Client: The site features an aspartate on a target helix, where both chains of my antibody Fv meet. The target is a nucleotidyltransferase family protein from Paenibacillus, possibly just one domain.

Target sequence: MSKPQLSEELEMGLKALLYAHPEIKRLVLFGSRAKGKARNNSDIDLYVDAGEDSLTIREDVADSTGIVPADVIVPEMLDNSPVLREQIEEHGIDLVKYFGYCK

Starting heavy (HC) and light (LC) variable domains: VH: QVQLVESGGGLVQPGRSLRLSCAASGFDFSRSNMHWVRQVPGKGLEWVSGIAVFLGRLVYADFVKGRFTIARDNAKNSLFLQMNSLRAEDTALYYCAKDPPRGSGSSGAMDVWGQGTTVTVSS VL: AIQMTQSPSSLSASVGDRVTITCRTSQTTYFNINWYQQKPGKAPKLLIYDLYNLQSGVPSRFSGSGYGTDFTLTISSLQPEDFATYFCQQRRSGLYAFGQGTKVEIK

Here is the predicted structure of the unmutated complex.
């Protein structure tokens, strides 16, 4: 079980995001921070699925990470992107589950 | 009509202070992320500071941290930059800029800019 | 201050030419690239956001592409009004960063 490479500030921002947006079904950390390969200044790669609200909340997801740059992917962006889909589905960490939120 | 108008620039000596203002109109100011970006004539763009709607976060570029303070007043549709301990390298044209309205799906693009206010720091 | 790297710094081209401008990042990003046009004495104008989306009112001859660390702005058939300086931008190091710019001049 890989542990996400998240600072306390990142965790606090992402938890605040989940509190503010209960419509989020999945918040998946992928990329280097999910694989344990991140350096101090690595971007944070996030996939968010909030159903039809996914694009609507994308800015708040990006802003929840403070000074850490975020790549925020929504379901609409995964069309024709099998490598990206694999990174999310096979190597990602579901932060809703990791933070212990029950659905 | 969406508009951003900067003011408060001028000639000041090193070590002194200025307060820049940006008056916003034609959009819901309270729902937009706001930024200050500067440009030395003949050179590129340099992001200075931003304020986000989400959690009211204030962020600063490393070179200005501790000297500048960003603020917004939603009742007056105004953005401010308090610049203290000014240095010669702070000489630039300072732009106010906004992101698209919250919920547009953009990722930190700046869709509307003012025309800028000039700050000159010289002895 | 850390800036994204654009190339070339300047280029000369004729009306009708295909022009490409490259922006390189030190770390991988997927969609976090925006492009701006700036004419002398004017504020920057957003052209492309999130890698390939045209801002409203931007002609279809402009396009964005790229993957990983290498991103490209393309003008498929250069027009007289396209002579300007172009900047790439992303959220990075200090939250937001701009490339140093590429000036496109008439040949």
């Amino acid at each position: 079980m890989s542990k996400p490479q998240l600072s306390e500030e990142l965790e606090m921002g992402l938890k605040a995001l989940l509190y503010a947006h209960p419509e989020i079904k999945r918040l998946v950390l992928f990329g280097s921070r999910a694989k344990g390969k991140a350096r101090n200044n690595s971007d944070i790669d996030l996939y968010v699925d909030a159903g039809e609200d996914s694009l609507t909340i994308r800015e708040d997801v990006a802003d929840s990470t403070g000074i850490v740059p975020a790549d925020v992917i929504v379901p609409e962006m995964l069309d024709n992107s099998p490598v990206l889909r694999e990174q999310i589905e096979e190597h990602g960490i579901d932060l809703v589950k990791y933070f212990g939120y029950c659905k | 009509q969406v508009q951003l108008v900067e003011s408060g620039g001028g000639l000041v000596q090193p070590g002194r202070s200025l307060r820049l203002s940006c008056a916003a109109s034609g959009f819901d100011f309270s729902r937009s992320n706001m930024h200050w970006v500067r440009q030395v004539p003949g050179k590129g763009l340099e992001w200075v500071s931003g304020i986000a709607v989400f959690l009211g976060r204030l962020v600063y570029a490393d070179f200005v941290k501790g000297r500048f303070t960003i603020a917004r007043d939603n009742a007056k549709n105004s953005l401010f930059l308090q610049m203290n301990s000014l240095r010669a390298e702070d000489t630039a044209l300072y732009y106010c800029a906004k992101d698209p309205p919250r919920g547009s799906g953009s990722s930190g693009a700046m869709d509307v800019w003012g025309q800028g206010t000039t700050v000159t720091v010289s002895s | 201050a850390i800036q994204m790297t654009q190339s070339p710094s300047s280029l000369s081209a004729s009306v009708g030419d295909r022009v490409t401008i490259t922006c390189r990042t030190s770390q991988t990003t997927y969609f976090n690239i925006n492009w701006y046009q700036q004419k002398p004495g004017k504020a920057p104008k957003l052209l492309i956001y999130d890698l390939y989306n045209l801002q409203s009112g931007v002609p279809s001859r402009f396009s964005g592409s790229g993957y990983g660390t290498d991103f490209t702005l393309t003008i498929s058939s250069l027009q007289p009004e396209d002579f300007a300086t172009y900047f790439c931008q992303q959220r990075r190091s200090g939250l937001y960063a701009f490339g140093q710019g590429t000036k496109v001049e008439i040949k």

Consultant: That aspartate is Asp63, numbering sequentially along each chain, as we also do for the antibody. Every structure and binding effect here is computed, and none is measured.

Client: What does HC Ser106Asp do?

Consultant: Ser106, in CDR-H3, only grazes target Arg58 and Glu59. Predicted binding is reduced, and no reliable pose emerges. An added negative charge may be unwelcome beside Glu59.

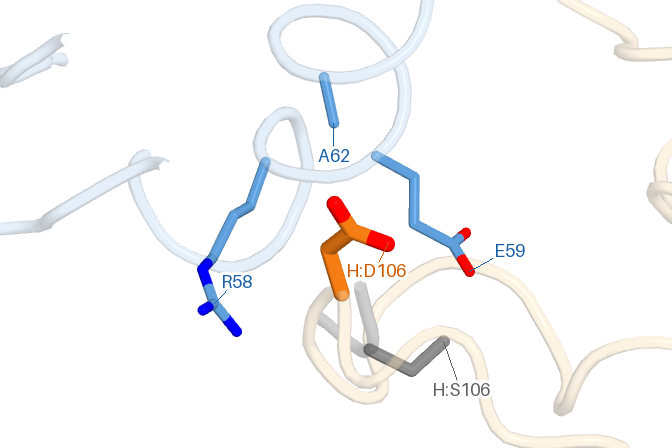
HC Ser106Asp near target Arg58, Glu59 and Ala62, with the old side chain gray, the new one orange and target residues blue. Here and below, any dashes link polar atoms that lie close in one sampled model; some don't hold up in repeat predictions, and the text doesn't count them.

Client: And LC Thr29Ser?

Consultant: Thr29, in CDR-L1, hydrogen-bonds to target Asp71. The change reduces predicted binding and leaves the pose uncertain. Serine keeps the hydroxyl, so the missing methyl may have helped orient it.

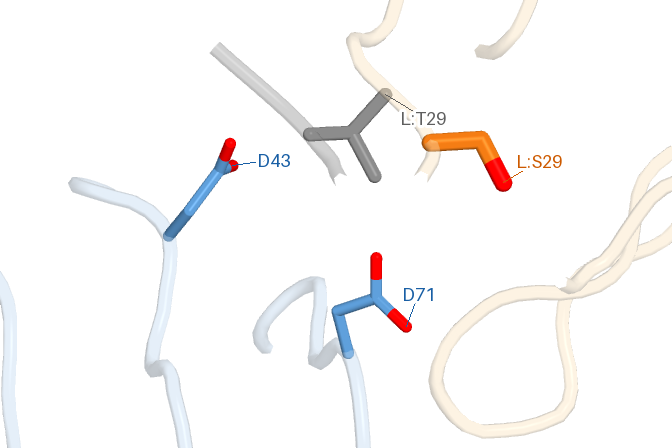
LC Thr29Ser near target Asp43 and Asp71.

Client: How about LC Leu95Val?

Consultant: Leu95, in CDR-L3, brushes target Ile67. Predicted binding is reduced, with no dependable pose. So faint a contact hardly explains that; valine's branching next to the backbone might disturb the loop.

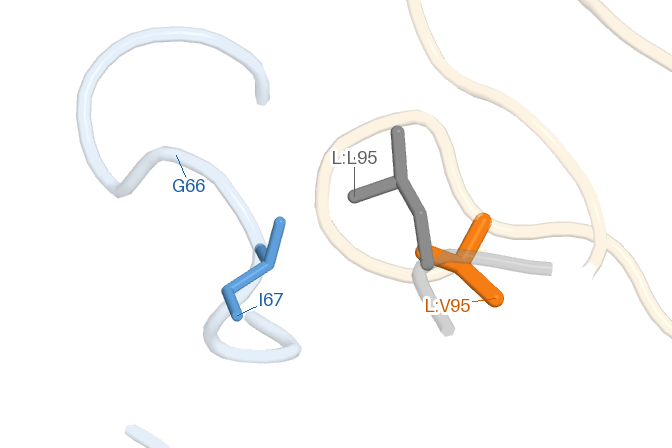
LC Leu95Val near target Gly66 and Ile67.

Client: What happens with HC Asn33Trp?

Consultant: Asn33, in CDR-H1, hydrogen-bonds to target Asp63. Predicted binding is greatly reduced, and the binder cannot be placed with confidence. A broad, rigid ring probably fits poorly against this carboxylate.

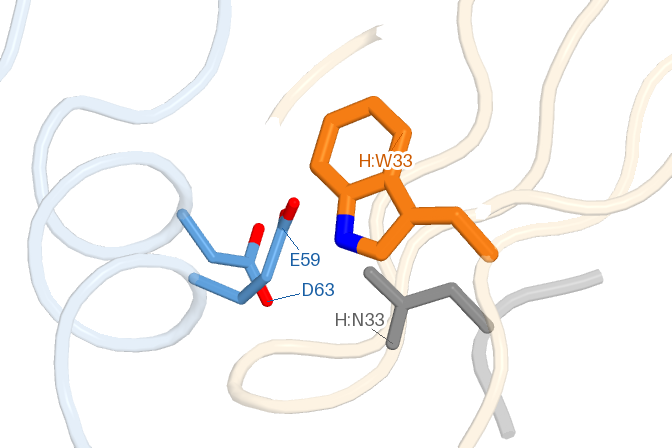
HC Asn33Trp near target Glu59 and Asp63.

Client: What about HC Arg57Glu?

Consultant: Arg57, in CDR-H2, rests against target Gly66. Reversing its charge reduces predicted binding. The pose is unresolved, but repulsion from nearby Asp63 is plausible.

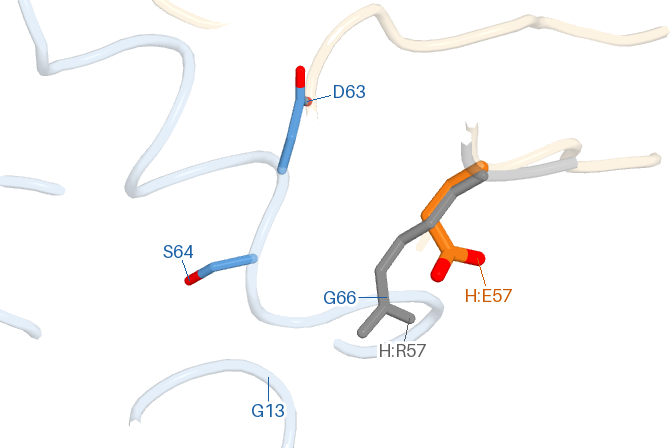
HC Arg57Glu near target Asp63, Ser64 and Gly66.

Client: And HC Phe54Tyr?

Consultant: Phe54, also in CDR-H2, lies against target Leu17, Asp60, Asp63 and Ser64. Predicted binding is reduced, without a trustworthy pose. This partly hydrophobic niche may have neither room nor a partner for a hydroxyl.

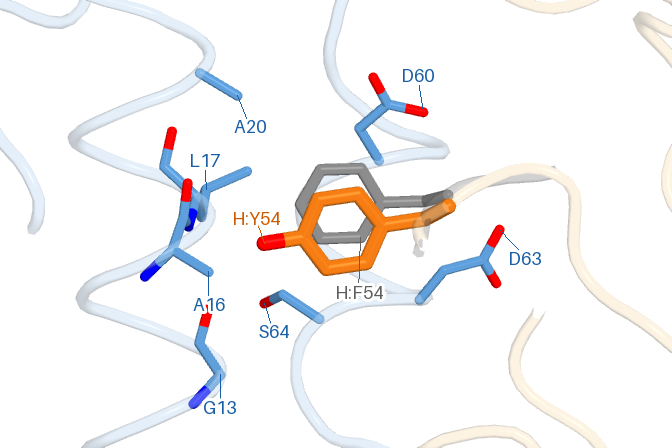
HC Phe54Tyr, overlaid on the earlier pose, near target Leu17, Asp60, Asp63 and Ser64.

Client: How does HC Ala52Pro fare?

Consultant: Ala52 sits against target Asp63. With proline, predicted binding is reduced and placement is uncertain. Proline restricts the backbone and removes its amide hydrogen, which could distort CDR-H2.

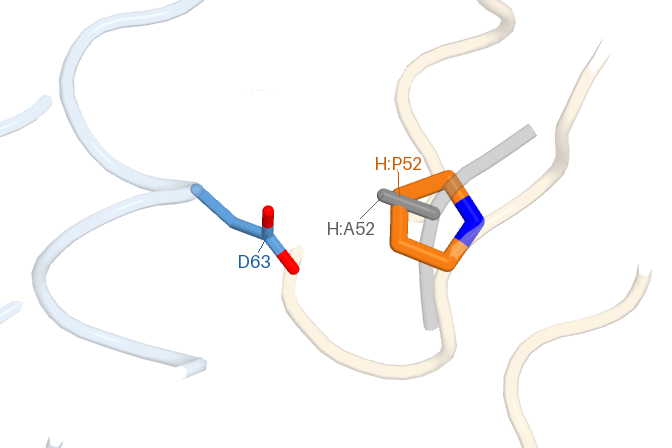
HC Ala52Pro beside target Asp63.

Client: What does HC Gly105Arg do?

Consultant: Gly105, in CDR-H3, hydrogen-bonds through its backbone to target Arg58. Predicted binding is improved, making this candidate the best design so far. Arginine lies along target Leu55 and Thr56, hydrogen-bonds to the Glu52 backbone and forms a salt bridge with Glu76. Its long stem and charged tip seem to reach surface that glycine cannot. Meanwhile, HC Arg102 trades its salt bridge to target Asp60 for packing against Glu59.

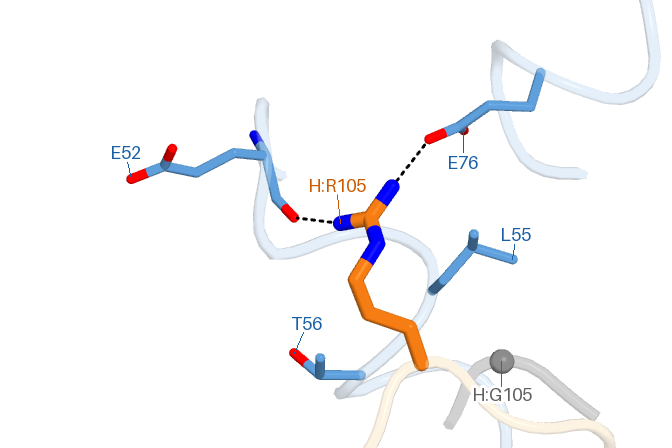
HC Gly105Arg near target Glu52, Leu55, Thr56 and Glu76, with the old binder overlaid on the new pose.

Client: Keeping Arg105, what about LC Phe31Leu?

Consultant: Phe31, in CDR-L1, nestles against target Ile73, Met77 and Leu84. Predicted binding is sharply reduced, and no reliable pose is found. In this arrangement, leucine may be too small to cover the hydrophobic patch.

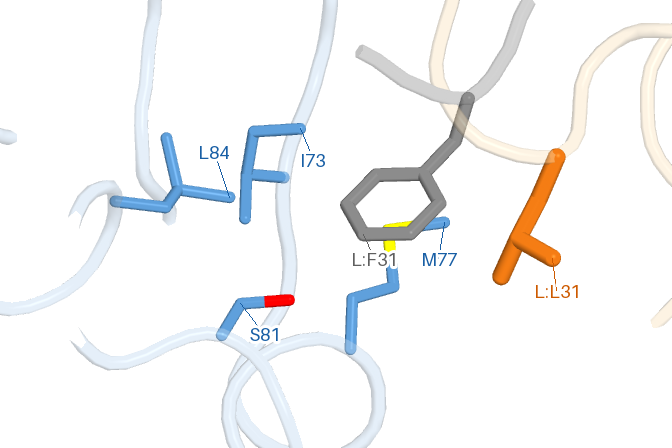
LC Phe31Leu near target Ile73, Met77, Ser81 and Leu84.

Client: And LC Asn32Ile?

Consultant: Asn32 hydrogen-bonds to target Asp71 and the Ala70 backbone. This change reduces predicted binding. Isoleucine leans on target Arg58 instead, while LC Thr29 loses its bond to Asp71 and LC Phe31 leaves Ile73. The HC gains some contacts, but a side chain unable to hydrogen-bond seems to loosen CDR-L1's hold on the target strand.

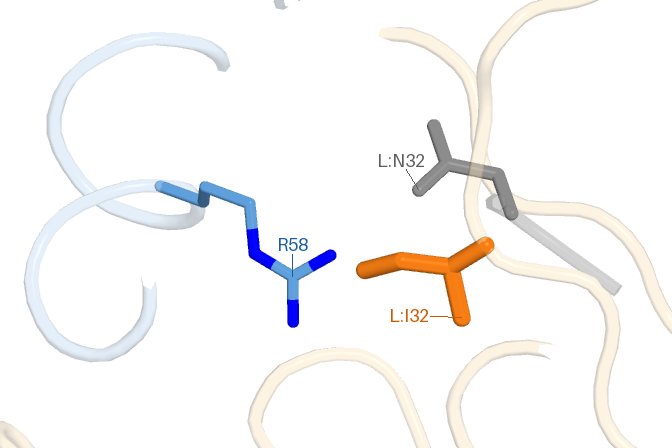
LC Asn32Ile beside target Arg58, with the old binder overlaid on the new pose.

Client: What about HC Arg105His + LC Arg91Ile?

Consultant: Arg105 touches target Glu52, Leu55, Thr56 and Glu76. Arg91, in CDR-L3, now forms a salt bridge with target Glu59, though close to the like-charged Arg58. For the pair, predicted binding is reduced. His105 retains only Leu55, and Ile91 makes no lasting contact. Losing both salt bridges probably matters, but the effects cannot be separated.

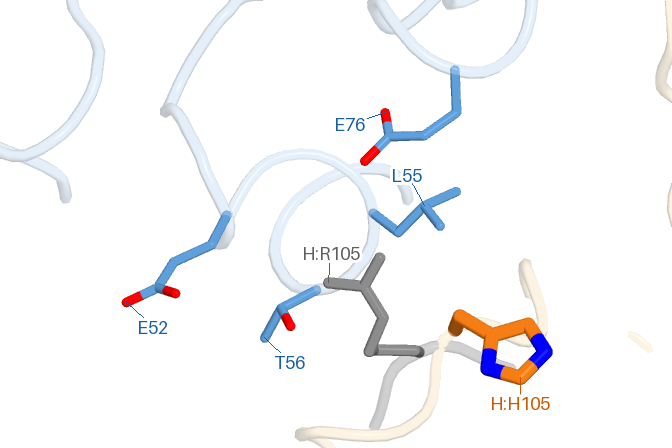
HC Arg105His near target Glu52, Leu55, Thr56 and Glu76.

Client: How does HC Phe54Asn fare?

Consultant: Phe54 still occupies its niche by target Leu17, Asp60, Asp63 and Ser64. Asparagine leaves predicted binding greatly reduced and the pose in doubt. Together with the tyrosine result, this suggests the niche favors a large, wholly nonpolar side chain.

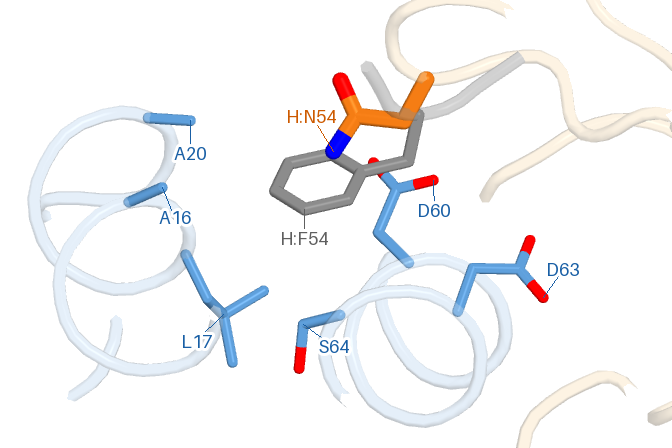
HC Phe54Asn, overlaid on the earlier pose, near target Leu17, Asp60, Asp63 and Ser64.

Client: And LC Leu95Ile?

Consultant: In the best design so far, Leu95 rests on target Pro69. Predicted binding is strongly reduced, with no convincing pose. Isoleucine matches leucine in size but branches next to the backbone as valine does, so shape may be the issue.

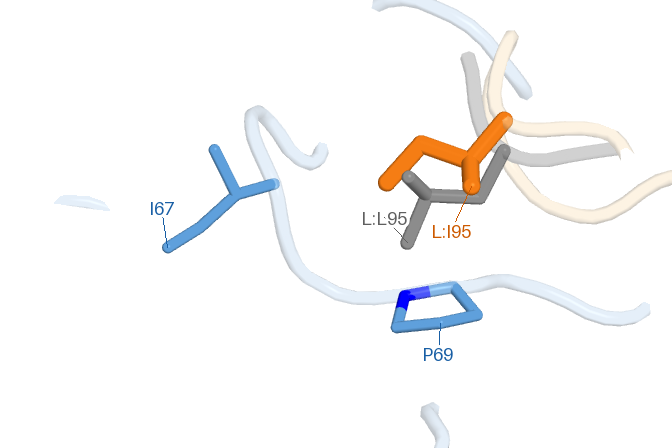
LC Leu95Ile near target Ile67 and Pro69.

Client: What happens with HC Asn33Arg?

Consultant: Asn33 still hydrogen-bonds to target Asp63. Here predicted binding is improved, and this becomes the best design so far. Arg33 forms a salt bridge with Asp63, and the pose shifts. HC Arg57 gives up bonds to the target's Asp63 and Ser64 backbone, gaining one to the Ala62 backbone and its own salt bridge with Asp63. Unlike tryptophan, arginine is flexible and positive, which likely suits the carboxylate.

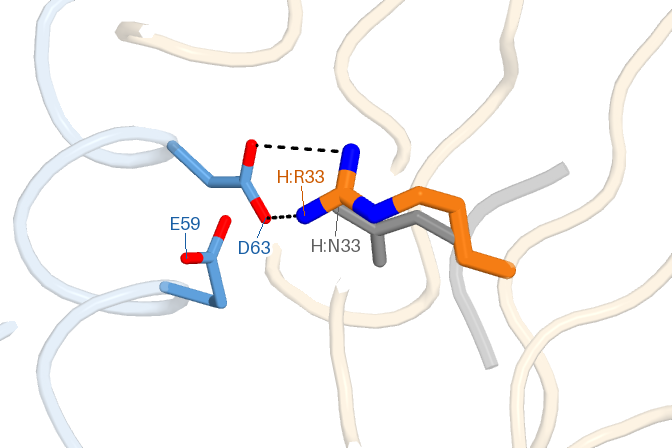
HC Asn33Arg near target Glu59 and Asp63.

Client: With Arg33 and Arg105 in place, what about LC Phe31Leu + LC Asn32Tyr?

Consultant: In the shifted pose, Phe31 lies against target Glu76 and Met77, while Asn32 only skims Arg58. Together the changes improve predicted binding, and both are carried forward. Leu31 keeps the Glu76 and Met77 contacts. Tyr32 packs against target Arg58 and Met77 and hydrogen-bonds to the Val72 backbone, and LC Tyr52 gains a bond to Glu76. Tyrosine offers a ring and a hydroxyl that isoleucine lacked. Leu31 alone reduced predicted binding earlier, so either its new neighbor or the shifted pose may accommodate it; neither change can take sole credit.

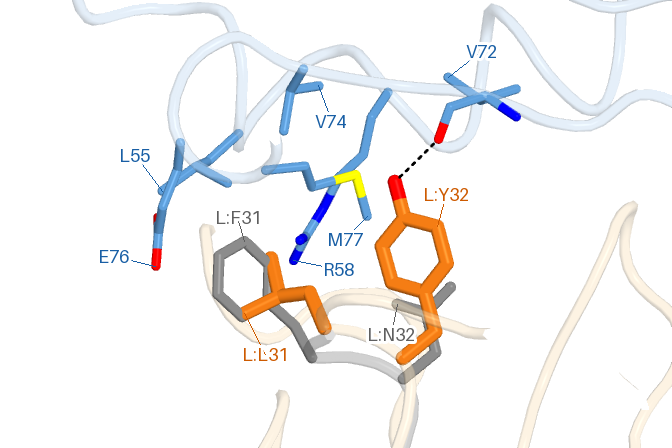
LC Phe31Leu + LC Asn32Tyr near target Arg58, Val72, Glu76 and Met77.

Client: And HC Arg33Gln + LC Arg92Lys?

Consultant: Arg33 pairs with target Asp63, and Arg92, in CDR-L3, with Asp43 and Asp71. Predicted binding is greatly reduced. The pose moves, and Gln33 merely grazes target Glu59, while Lys92 keeps both salt bridges and also touches Pro69. HC Phe54 loses target Ser64, and LC Tyr30 loses Ile73. The missing charge at Asp63 is the likelier cause, though neither change is examined alone.

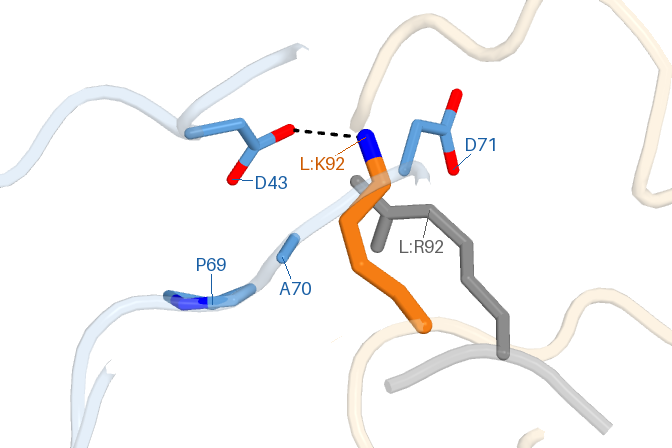
LC Arg92Lys near target Asp43, Pro69, Ala70 and Asp71.

Client: Which design is best overall?

Consultant: The one carrying HC Asn33Arg + HC Gly105Arg + LC Phe31Leu + LC Asn32Tyr. Its predicted binding is greatly improved over the start, and its interface is modelled with confidence.

Final sequences: VH: QVQLVESGGGLVQPGRSLRLSCAASGFDFSRSRMHWVRQVPGKGLEWVSGIAVFLGRLVYADFVKGRFTIARDNAKNSLFLQMNSLRAEDTALYYCAKDPPRGSRSSGAMDVWGQGTTVTVSS VL: AIQMTQSPSSLSASVGDRVTITCRTSQTTYLYINWYQQKPGKAPKLLIYDLYNLQSGVPSRFSGSGYGTDFTLTISSLQPEDFATYFCQQRRSGLYAFGQGTKVEIK

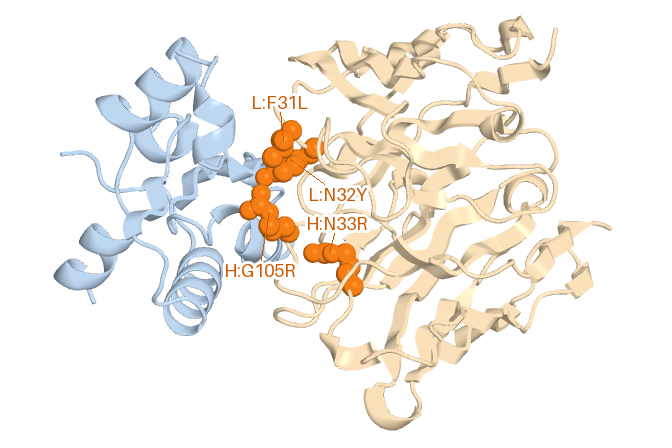
The whole final complex, with the target pale blue, the binder pale orange and side chains that differ from the start as orange spheres.

Client: So what does this target want from a binder?

Consultant: The predictions favor positive side chains facing its acidic residues: HC Arg33 and Arg57 at Asp63, HC Arg102 at Asp60, LC Arg91 at Glu59, and LC Arg92 at Asp43 and Asp71. The target's Arg58 takes an opposite charge from LC Asp50. Arginine is also favored at HC 105, although the final model retains only its backbone bond to Arg58, so its side chain's role is uncertain.

They also favor well-fitted packing: HC Phe54 by target Leu17 and Ala20, a small HC Ala52 against Asp63, and LC Tyr30 over Ile73, Met77 and Leu84. LC Leu31 and Tyr32 are favored as a pair around Met77, with the tyrosine also bonding to the Val72 backbone.

The predictions argue against acidic residues at HC 57 or 106, tryptophan at HC 33, proline at HC 52 and polar replacements at HC 54. On the LC, they discourage serine at 29, isoleucine at 32, valine or isoleucine at 95, and shrinking Phe31 on its own, at least in the earlier pose.